Student: The target is a flagellar protein from Azospirillum, with this sequence: MPLKFVLRPNEKVIINGAVIGAGDRPGSFFLYNTANFLRGREVLKEEQIDCIEKKLYFVIQLVYIFPEDTELNLQRFSSILEETRAARPDAVKALGEIEQLVIARNYYRALKICRKMFKGGVEVPDDAVSAESES

The starting design is a 94-residue minibinder: SSLRDWRVEVLNVPALFGRDILSEEDRDLAVSLTAGRLGISSRELRDGLEEAYRRGKKFVVALSNPRTGEAEFYPFSSEEDAERAAERLRRALQ

Here is the predicted structure of the unmutated complex.
Amino acid sequence: MPLKFVLRPNEKVIINGAVIGAGDRPGSFFLYNTANFLRGREVLKEEQIDCIEKKLYFVIQLVYIFPEDTELNLQRFSSILEETRAARPDAVKALGEIEQLVIARNYYRALKICRKMFKGGVEVPDDAVSAESES
Amino acid sequence: SSLRDWRVEVLNVPALFGRDILSEEDRDLAVSLTAGRLGISSRELRDGLEEAYRRGKKFVVALSNPRTGEAEFYPFSSEEDAERAAERLRRALQ
Repeated sequence: MPLKFVLRPNEKVIINGAVIGAGDRPGSFFLYNTANFLRGREVLKEEQIDCIEKKLYFVIQLVYIFPEDTELNLQRFSSILEETRAARPDAVKALGEIEQLVIARNYYRALKICRKMFKGGVEVPDDAVSAESES
Repeated sequence: SSLRDWRVEVLNVPALFGRDILSEEDRDLAVSLTAGRLGISSRELRDGLEEAYRRGKKFVVALSNPRTGEAEFYPFSSEEDAERAAERLRRALQ
């Protein structure tokens, strides 16, 4: 039931906006409740935004990792989604899927789809991470 | 509407610039995530936190507008004083 994290000293996990690392030595901990998390390499930094697709990823990331701000960040998401639709009429299917996943509160899968729309900036590991979250 | 989206947040300065546990890259990550939440640039947030750090202040009340990217930073030595000031600012902005 609990999710185990094993972190090397250079590795980070972001859980509900908190950046967590192992300190001087490798460490492990358990997540006993459902929480939104990203590994540090999955995080797009503000200064890395150079296209609308990254801007969309960034706002979905904010919705996902800052649950206390969900209403505000969903408003930002809606605005940026409309900008992306206008800039990428060829991507209507992917953007529709992203929207439906955000409506369903499946933000991590929305990030994975959005990640496919650009290159660079982030790494997204295999699918096992979000599939283990339970409500 | 988003026109009045001024935010007031209390930030822990040592958590972003703490001793030898944080690398420069890790500090940049934490600052970038916080800046994104506040809707301001990473550089602006870094500058405000570094000023507080140089003054030995452990807490900052960050007043930011995500729509304009404007921010002000008010340093405090104690968390209690920072939280009290943040609450007063939130009431004044509402």

Where on the target does it sit?

Tutor: The site includes the target's strand residues Lys12 and Ile14, the stretch from Val43 to Glu47, and a loop bearing Phe66, Glu68 and Asp69. The binder meets it mainly through its first helix. All structures and binding outcomes here are computed predictions, not measurements.

Student: The first trial is D26W. Asp26, in the binder's first helix, forms a salt bridge with target Lys12. What does tryptophan do?

Tutor: It is predicted to be neutral, so the start remains our working design. Trp26 lies against target Lys12 and Gly21, and that packing may offset the lost salt bridge.

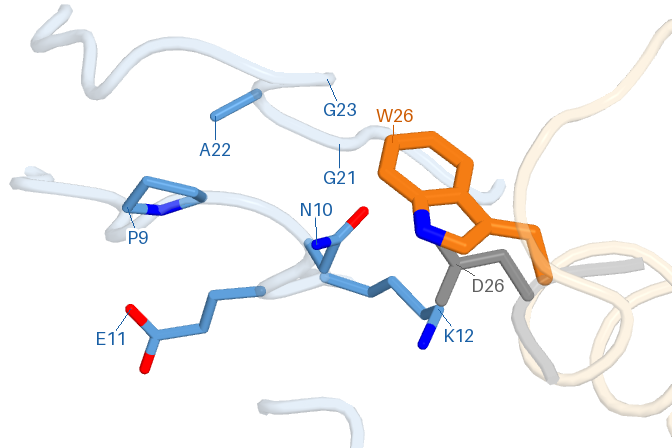
D26W near target Lys12 and Gly21, with the old side chain gray, the new one orange and target residues blue. Throughout, dashed lines are the polar contacts of just the one model drawn; the description keeps to bonds found in a majority of the models.

Student: Ser32, on the same helix, touches target Lys45 and hydrogen-bonds to the backbone of target Glu46. How does S32Y fare?

Tutor: Predicted affinity decreases sharply, and the swap is dropped. No reliable pose emerges, so I can only infer that the ring is too bulky for a spot so near the target's backbone.

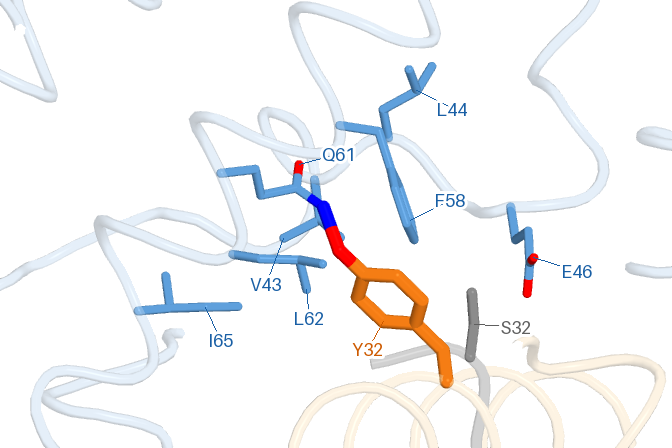
S32Y with target Leu44, Glu46, Phe58 and Gln61.

Student: And S32K, replacing that same serine?

Tutor: It also ranks far lower, so serine stays. The binder's placement is uncertain, but a long, positive side chain may lose the hydrogen bond and sit poorly beside target Lys45.

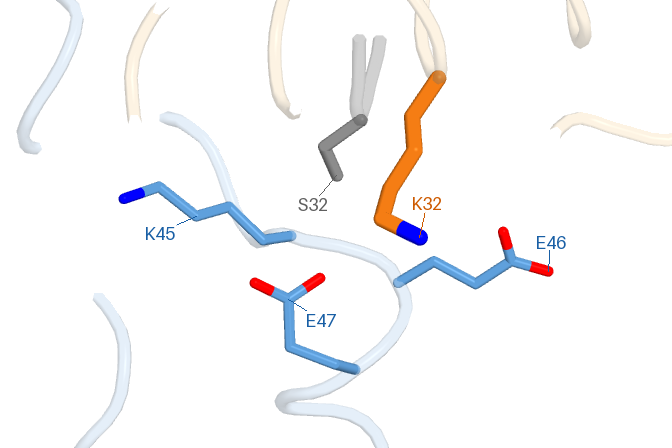
S32K with target Lys45, Glu46 and Glu47.

Student: Glu9, on the binder's first strand, has no steady contact with the target. What about E9L?

Tutor: It is predicted to be beneficial and joins the working design. Leu9 has no steady contact either, though binder Arg37 now rests against target Asp69. The contacts don't really explain the gain; leucine may help the binder's own fold.

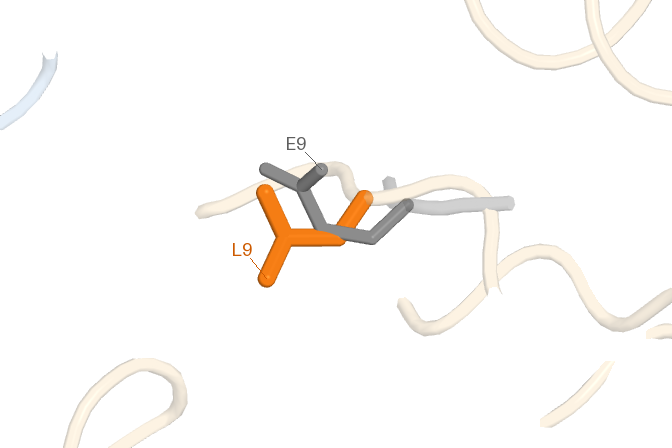
E9L, with no target residue near enough to draw.

Student: Gly36, in the first helix, hydrogen-bonds through its backbone to target Arg76. What happens with G36A?

Tutor: Predicted affinity is lower, so glycine stays. The methyl group reaches target Phe58, but binder Ser32 and Ser42 lose hydrogen bonds to target Glu46. Even a small side chain may hold the helix away from the surface.

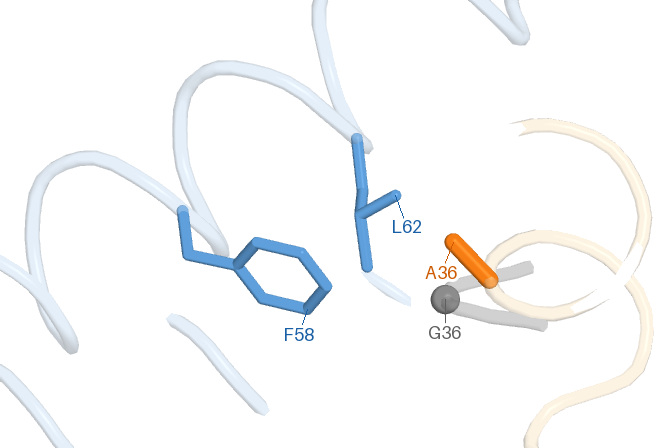
G36A with target Phe58 and Leu62.

Student: P66V changes a binder loop residue that lies against target Leu72 and Arg76. Does it matter?

Tutor: It is predicted to boost binding and is carried forward with E9L. Val66 keeps both partners, while binder Ala30 gains contact with target Val19 and binder Leu33 with target Phe66, though Asp26 loses its packing against target Lys12. Removing proline's backbone constraint may let the binder settle better.

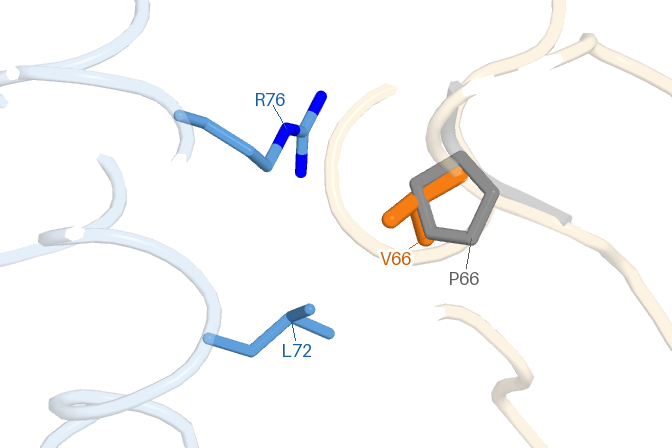
P66V with target Leu72 and Arg76.

Student: Back at Gly36, with its backbone bond to target Arg76, what does G36Q do?

Tutor: It ranks lower and is set aside. Gln36 hydrogen-bonds to the target's Gln61 and Leu44 backbone and touches its Phe58, Leu62 and Phe66. However, the pose shifts, parting binder Leu29 from target Lys45 and binder Ala30 from target Val19. As with alanine, making room for a side chain seems to cost more than the new contacts return.

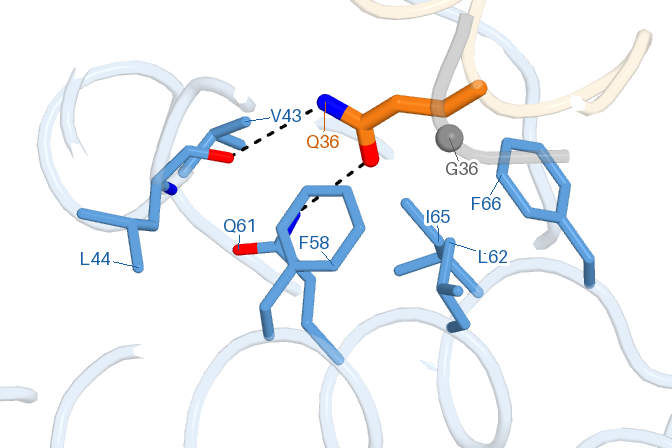
G36Q with target Leu44, Phe58, Gln61, Leu62 and Phe66.

Student: Leu33, in the first helix, nestles among target Ile14, Val43 and Phe66. How about L33R?

Tutor: It is predicted to be strongly deleterious, and leucine stays. There is no trustworthy pose to inspect, but burying a charge in that hydrophobic patch is likely to be costly.

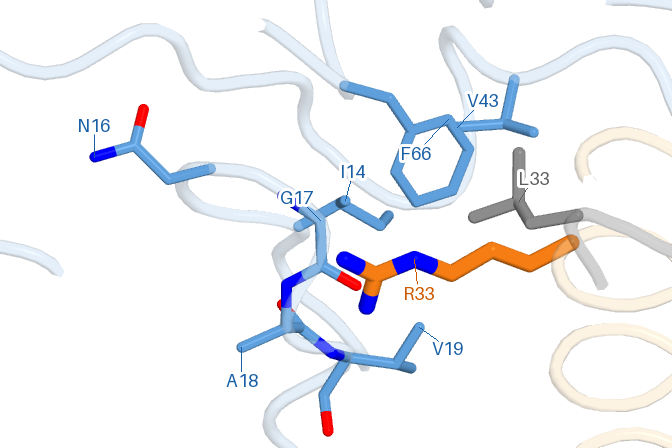
L33R laid onto the earlier design's pose, with target Ile14, Val43 and Phe66.

Student: Arg7, on the first strand, forms a salt bridge with target Asp69 and touches target Leu72. What comes of R7Q?

Tutor: Predicted affinity increases, so the working design becomes R7Q/E9L/P66V. Gln7 hydrogen-bonds to Asp69 and still touches Leu72. A neutral polar group apparently suffices, though these contacts don't show why it is preferred.

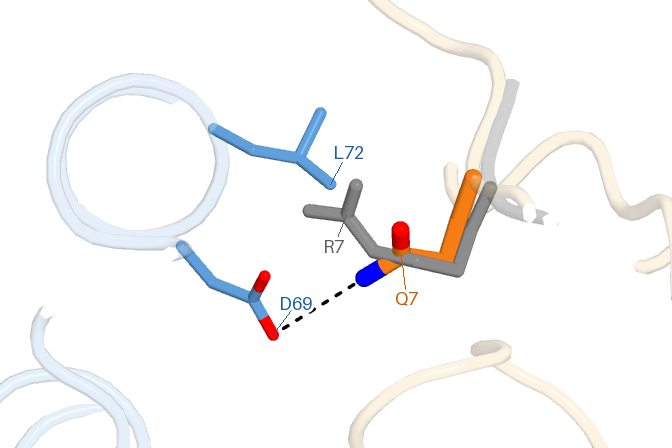
R7Q with target Asp69 and Leu72.

Student: S32T adds a methyl to the serine that bonds to the target's Glu46 backbone. What is the result?

Tutor: It is predicted to diminish binding and is not kept. Thr32 still touches target Lys45, but its hydrogen bond is gone, as are those from binder Ser42 to Glu46. The branch probably keeps the hydroxyl out of position.

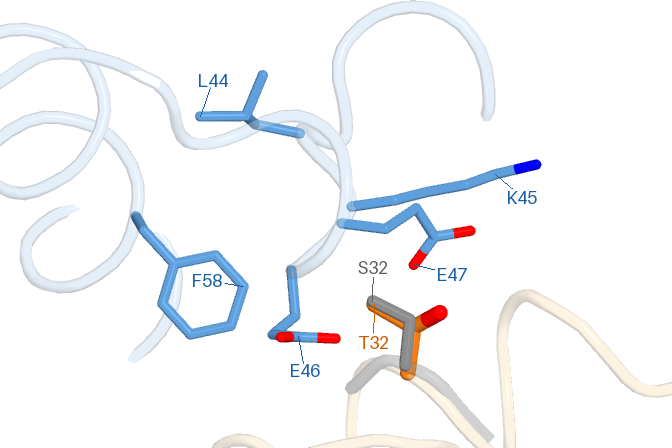
S32T with target Lys45, Glu46 and Phe58.

Student: Binder Val66 sits against target Leu72 and Arg76. How does V66Y compare?

Tutor: It ranks lower, so valine remains. Tyrosine touches the same pair, which leaves the drop unexplained by contacts; perhaps the loop accommodates a compact side chain more easily.

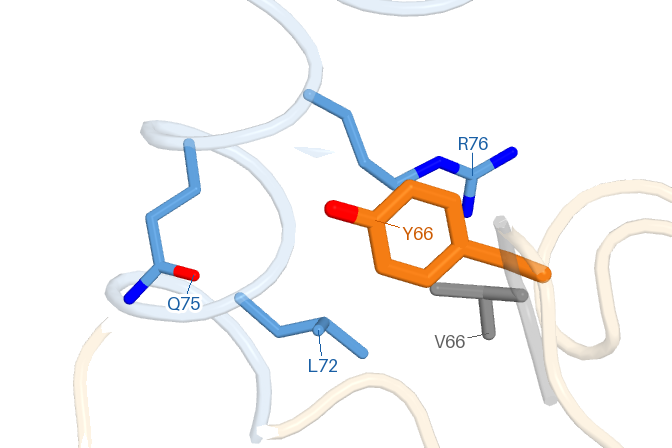
V66Y with target Leu72, Gln75 and Arg76.

Student: Ala30, in the first helix, touches target Val19. What does the A30Q trial show?

Tutor: Predicted affinity is about the same, and alanine stays. Gln30 keeps the contact, suggesting there is spare room. Binder Asp26 gains a salt bridge with target Lys12 while binder Asp28 loses one with target Lys45, possibly an even trade.

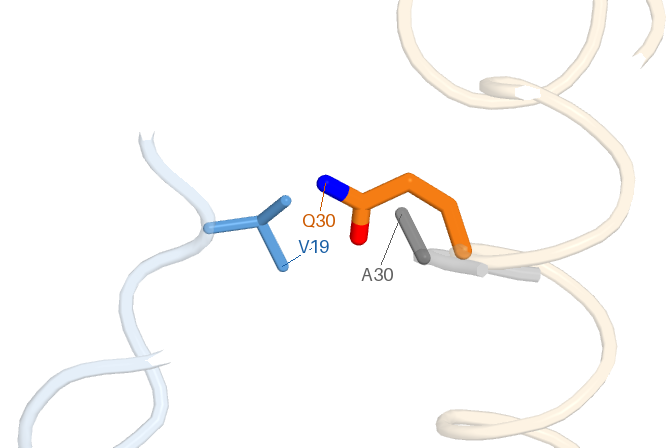
A30Q with target Val19.

Student: Arg37, in the first helix, lies on target Phe66 and forms salt bridges with target Glu68 and Asp69. And R37K?

Tutor: That swap is predicted to be deleterious, so arginine stays. Lysine keeps the same contacts, so they offer no explanation. Arginine's flat, broad guanidinium group may span the acids and cover the ring better.

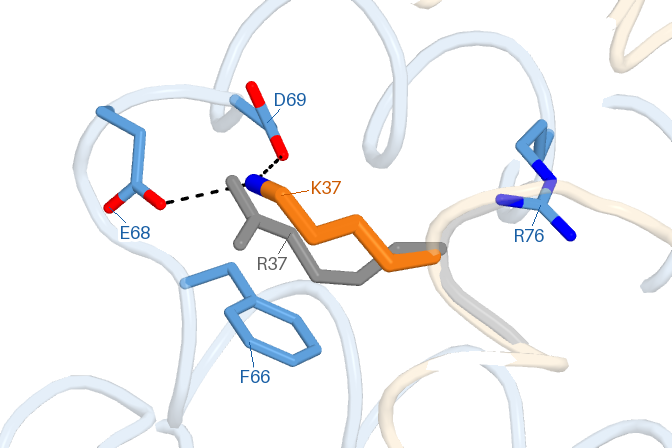
R37K with target Phe66, Glu68 and Asp69.

Student: What does S32K do in the current working design, where Ser32 still meets target Lys45 and the Glu46 backbone?

Tutor: Predicted affinity decreases, and the swap is dropped. This time there is a pose to read: Lys32 forms a salt bridge with target Glu47, but lacks the backbone hydrogen bond and brings its charge near Lys45. The new bridge apparently cannot compensate.

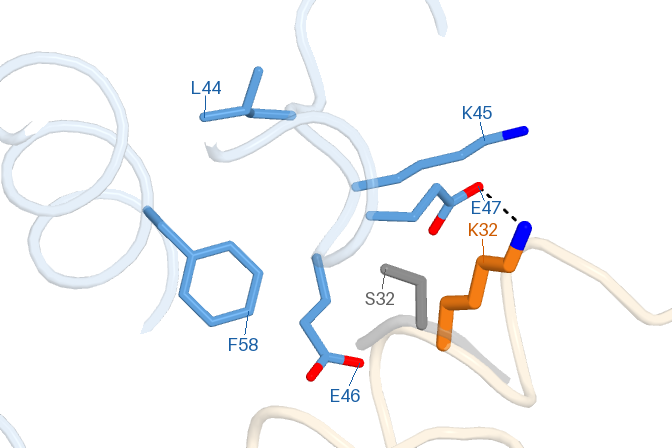
S32K with target Lys45, Glu46, Glu47 and Phe58.

Student: And A30N, at the alanine facing target Val19?

Tutor: It ranks about level, leaving the working design unchanged. Asn30 only grazes Val19, and the same salt bridges trade places as with glutamine. Close packing here seems to matter little.

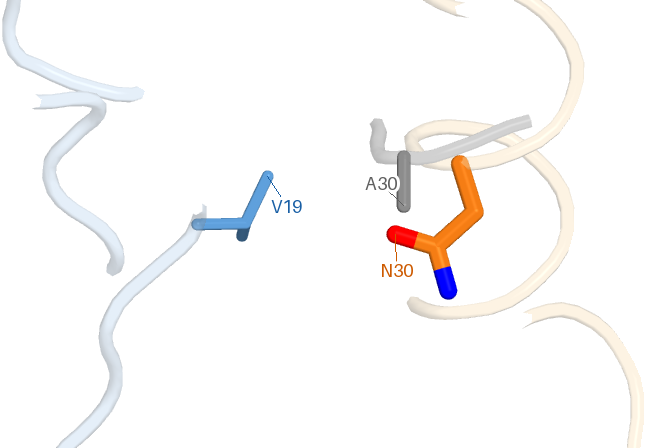
A30N with target Val19.

Student: Asp5, in a binder loop, just brushes target Leu72 and Gln75. What about D5Y?

Tutor: It is predicted to be neutral and is not adopted. Tyrosine makes the same glancing contacts, so this position is probably too peripheral to contribute much.

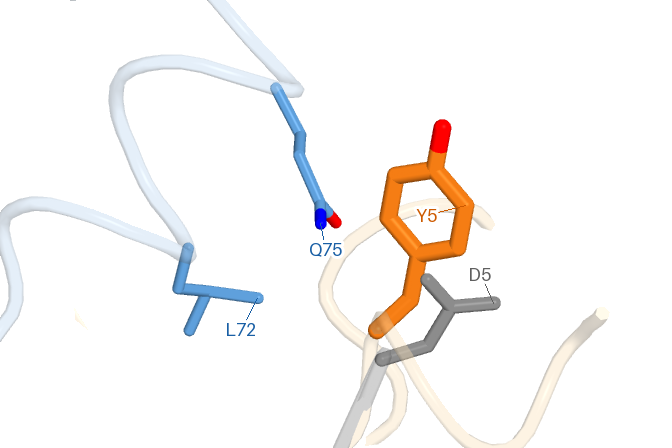
D5Y with target Leu72 and Gln75.

Student: Leu29, in the first helix, fits against target Lys12, Ile14, Val43 and Lys45. How does L29R do?

Tutor: Predicted affinity is far lower, so leucine stays. Arg29 hydrogen-bonds to the target's Gly40 backbone and still touches Val43, but leaves the other partners, and binder Asp28 loses its salt bridge to Lys45. The target's hydrophobic residues and the carbon stems of its lysines likely need a nonpolar partner.

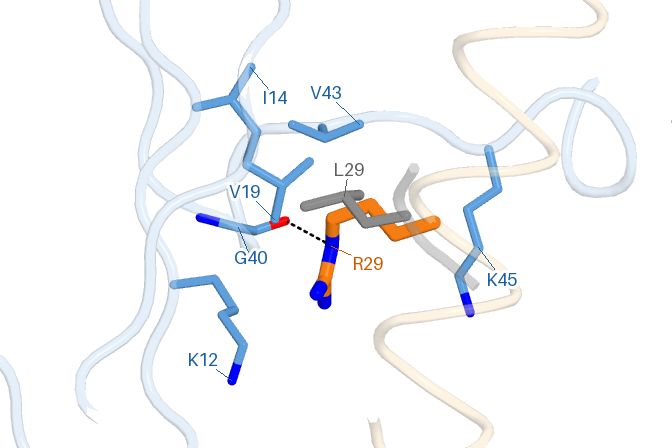
L29R with target Lys12, Ile14, Gly40, Val43 and Lys45.

Student: Arg4, in a binder loop, touches target Glu71 and forms a salt bridge with it. What follows from R4S?

Tutor: Predicted affinity hardly moves, and arginine is retained. Ser4 hydrogen-bonds to target Gln75 instead, suggesting that the salt bridge is replaceable.

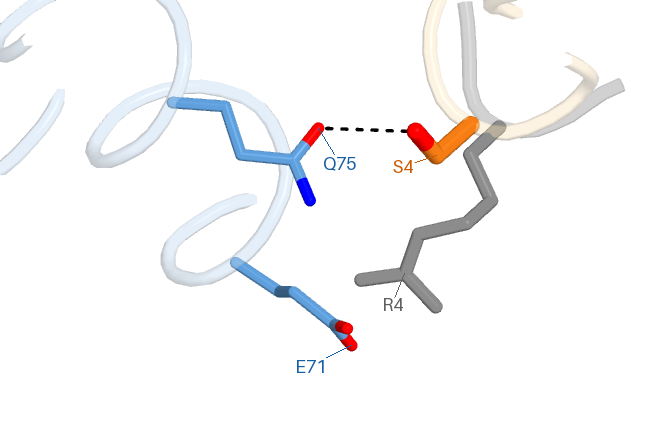
R4S with target Glu71 and Gln75.

Student: What about S32V, at the serine beside target Lys45 and Glu46?

Tutor: It is predicted to diminish binding, so serine stays. Valine touches Lys45 but has no hydroxyl for the Glu46 backbone, and binder Leu29 loses contact with target Ile14. As with threonine, branching and the missing hydrogen bond are the likely causes.

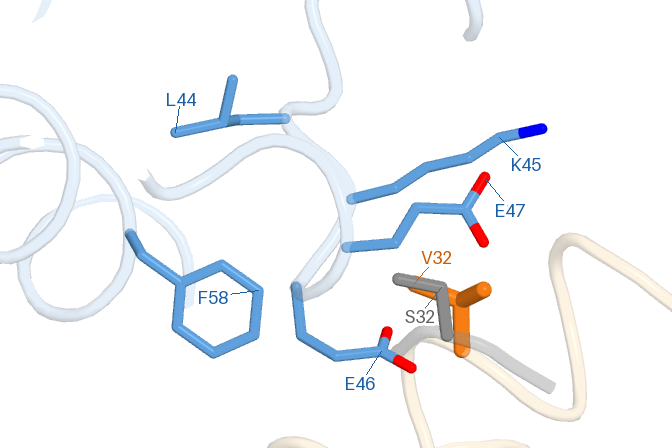
S32V with target Lys45, Glu46 and Phe58.

Student: Which design comes out best overall?

Tutor: R7Q/E9L/P66V, which ranks far higher than the start and has a confidently predicted interface. Its sequence is: SSLRDWQVLVLNVPALFGRDILSEEDRDLAVSLTAGRLGISSRELRDGLEEAYRRGKKFVVALSNVRTGEAEFYPFSSEEDAERAAERLRRALQ

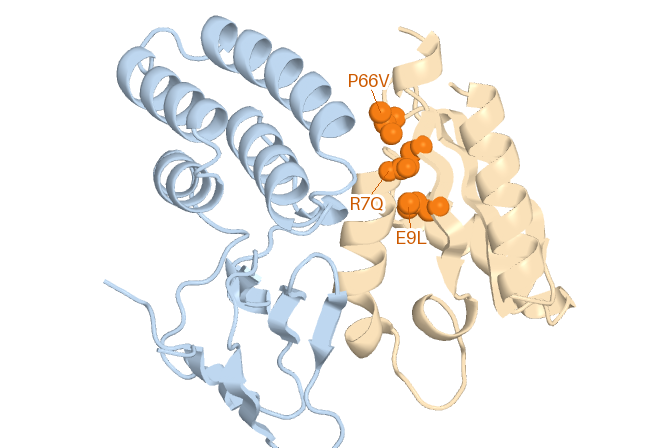
The final complex, with the target pale blue, the binder pale orange and the side chains changed by R7Q/E9L/P66V as orange spheres.

Student: So what does this target want from a binder?

Tutor: The predictions favor a closely seated helix with nonpolar side chains at 29 and 33, here leucines, covering the target's Ile14, Val43 and Phe66. They favor serine at 32, bonded to the target's Glu46 backbone, glycine at 36, and arginine at 37 facing target Phe66, Glu68 and Asp69. Binder Asp28 and Ser42 add polar contacts along target Lys45 to Glu47, though neither is varied in these trials.

Around that core, the predictions prefer glutamine at binder position 7, compact valine at 66 and leucine at 9, which seems to act indirectly. Positions 4, 5, 26 and 30 tolerate the swaps tried. They argue against arginine at 29 or 33, larger or branched residues at 32, a side chain at 36, lysine at 37 and tyrosine at 66.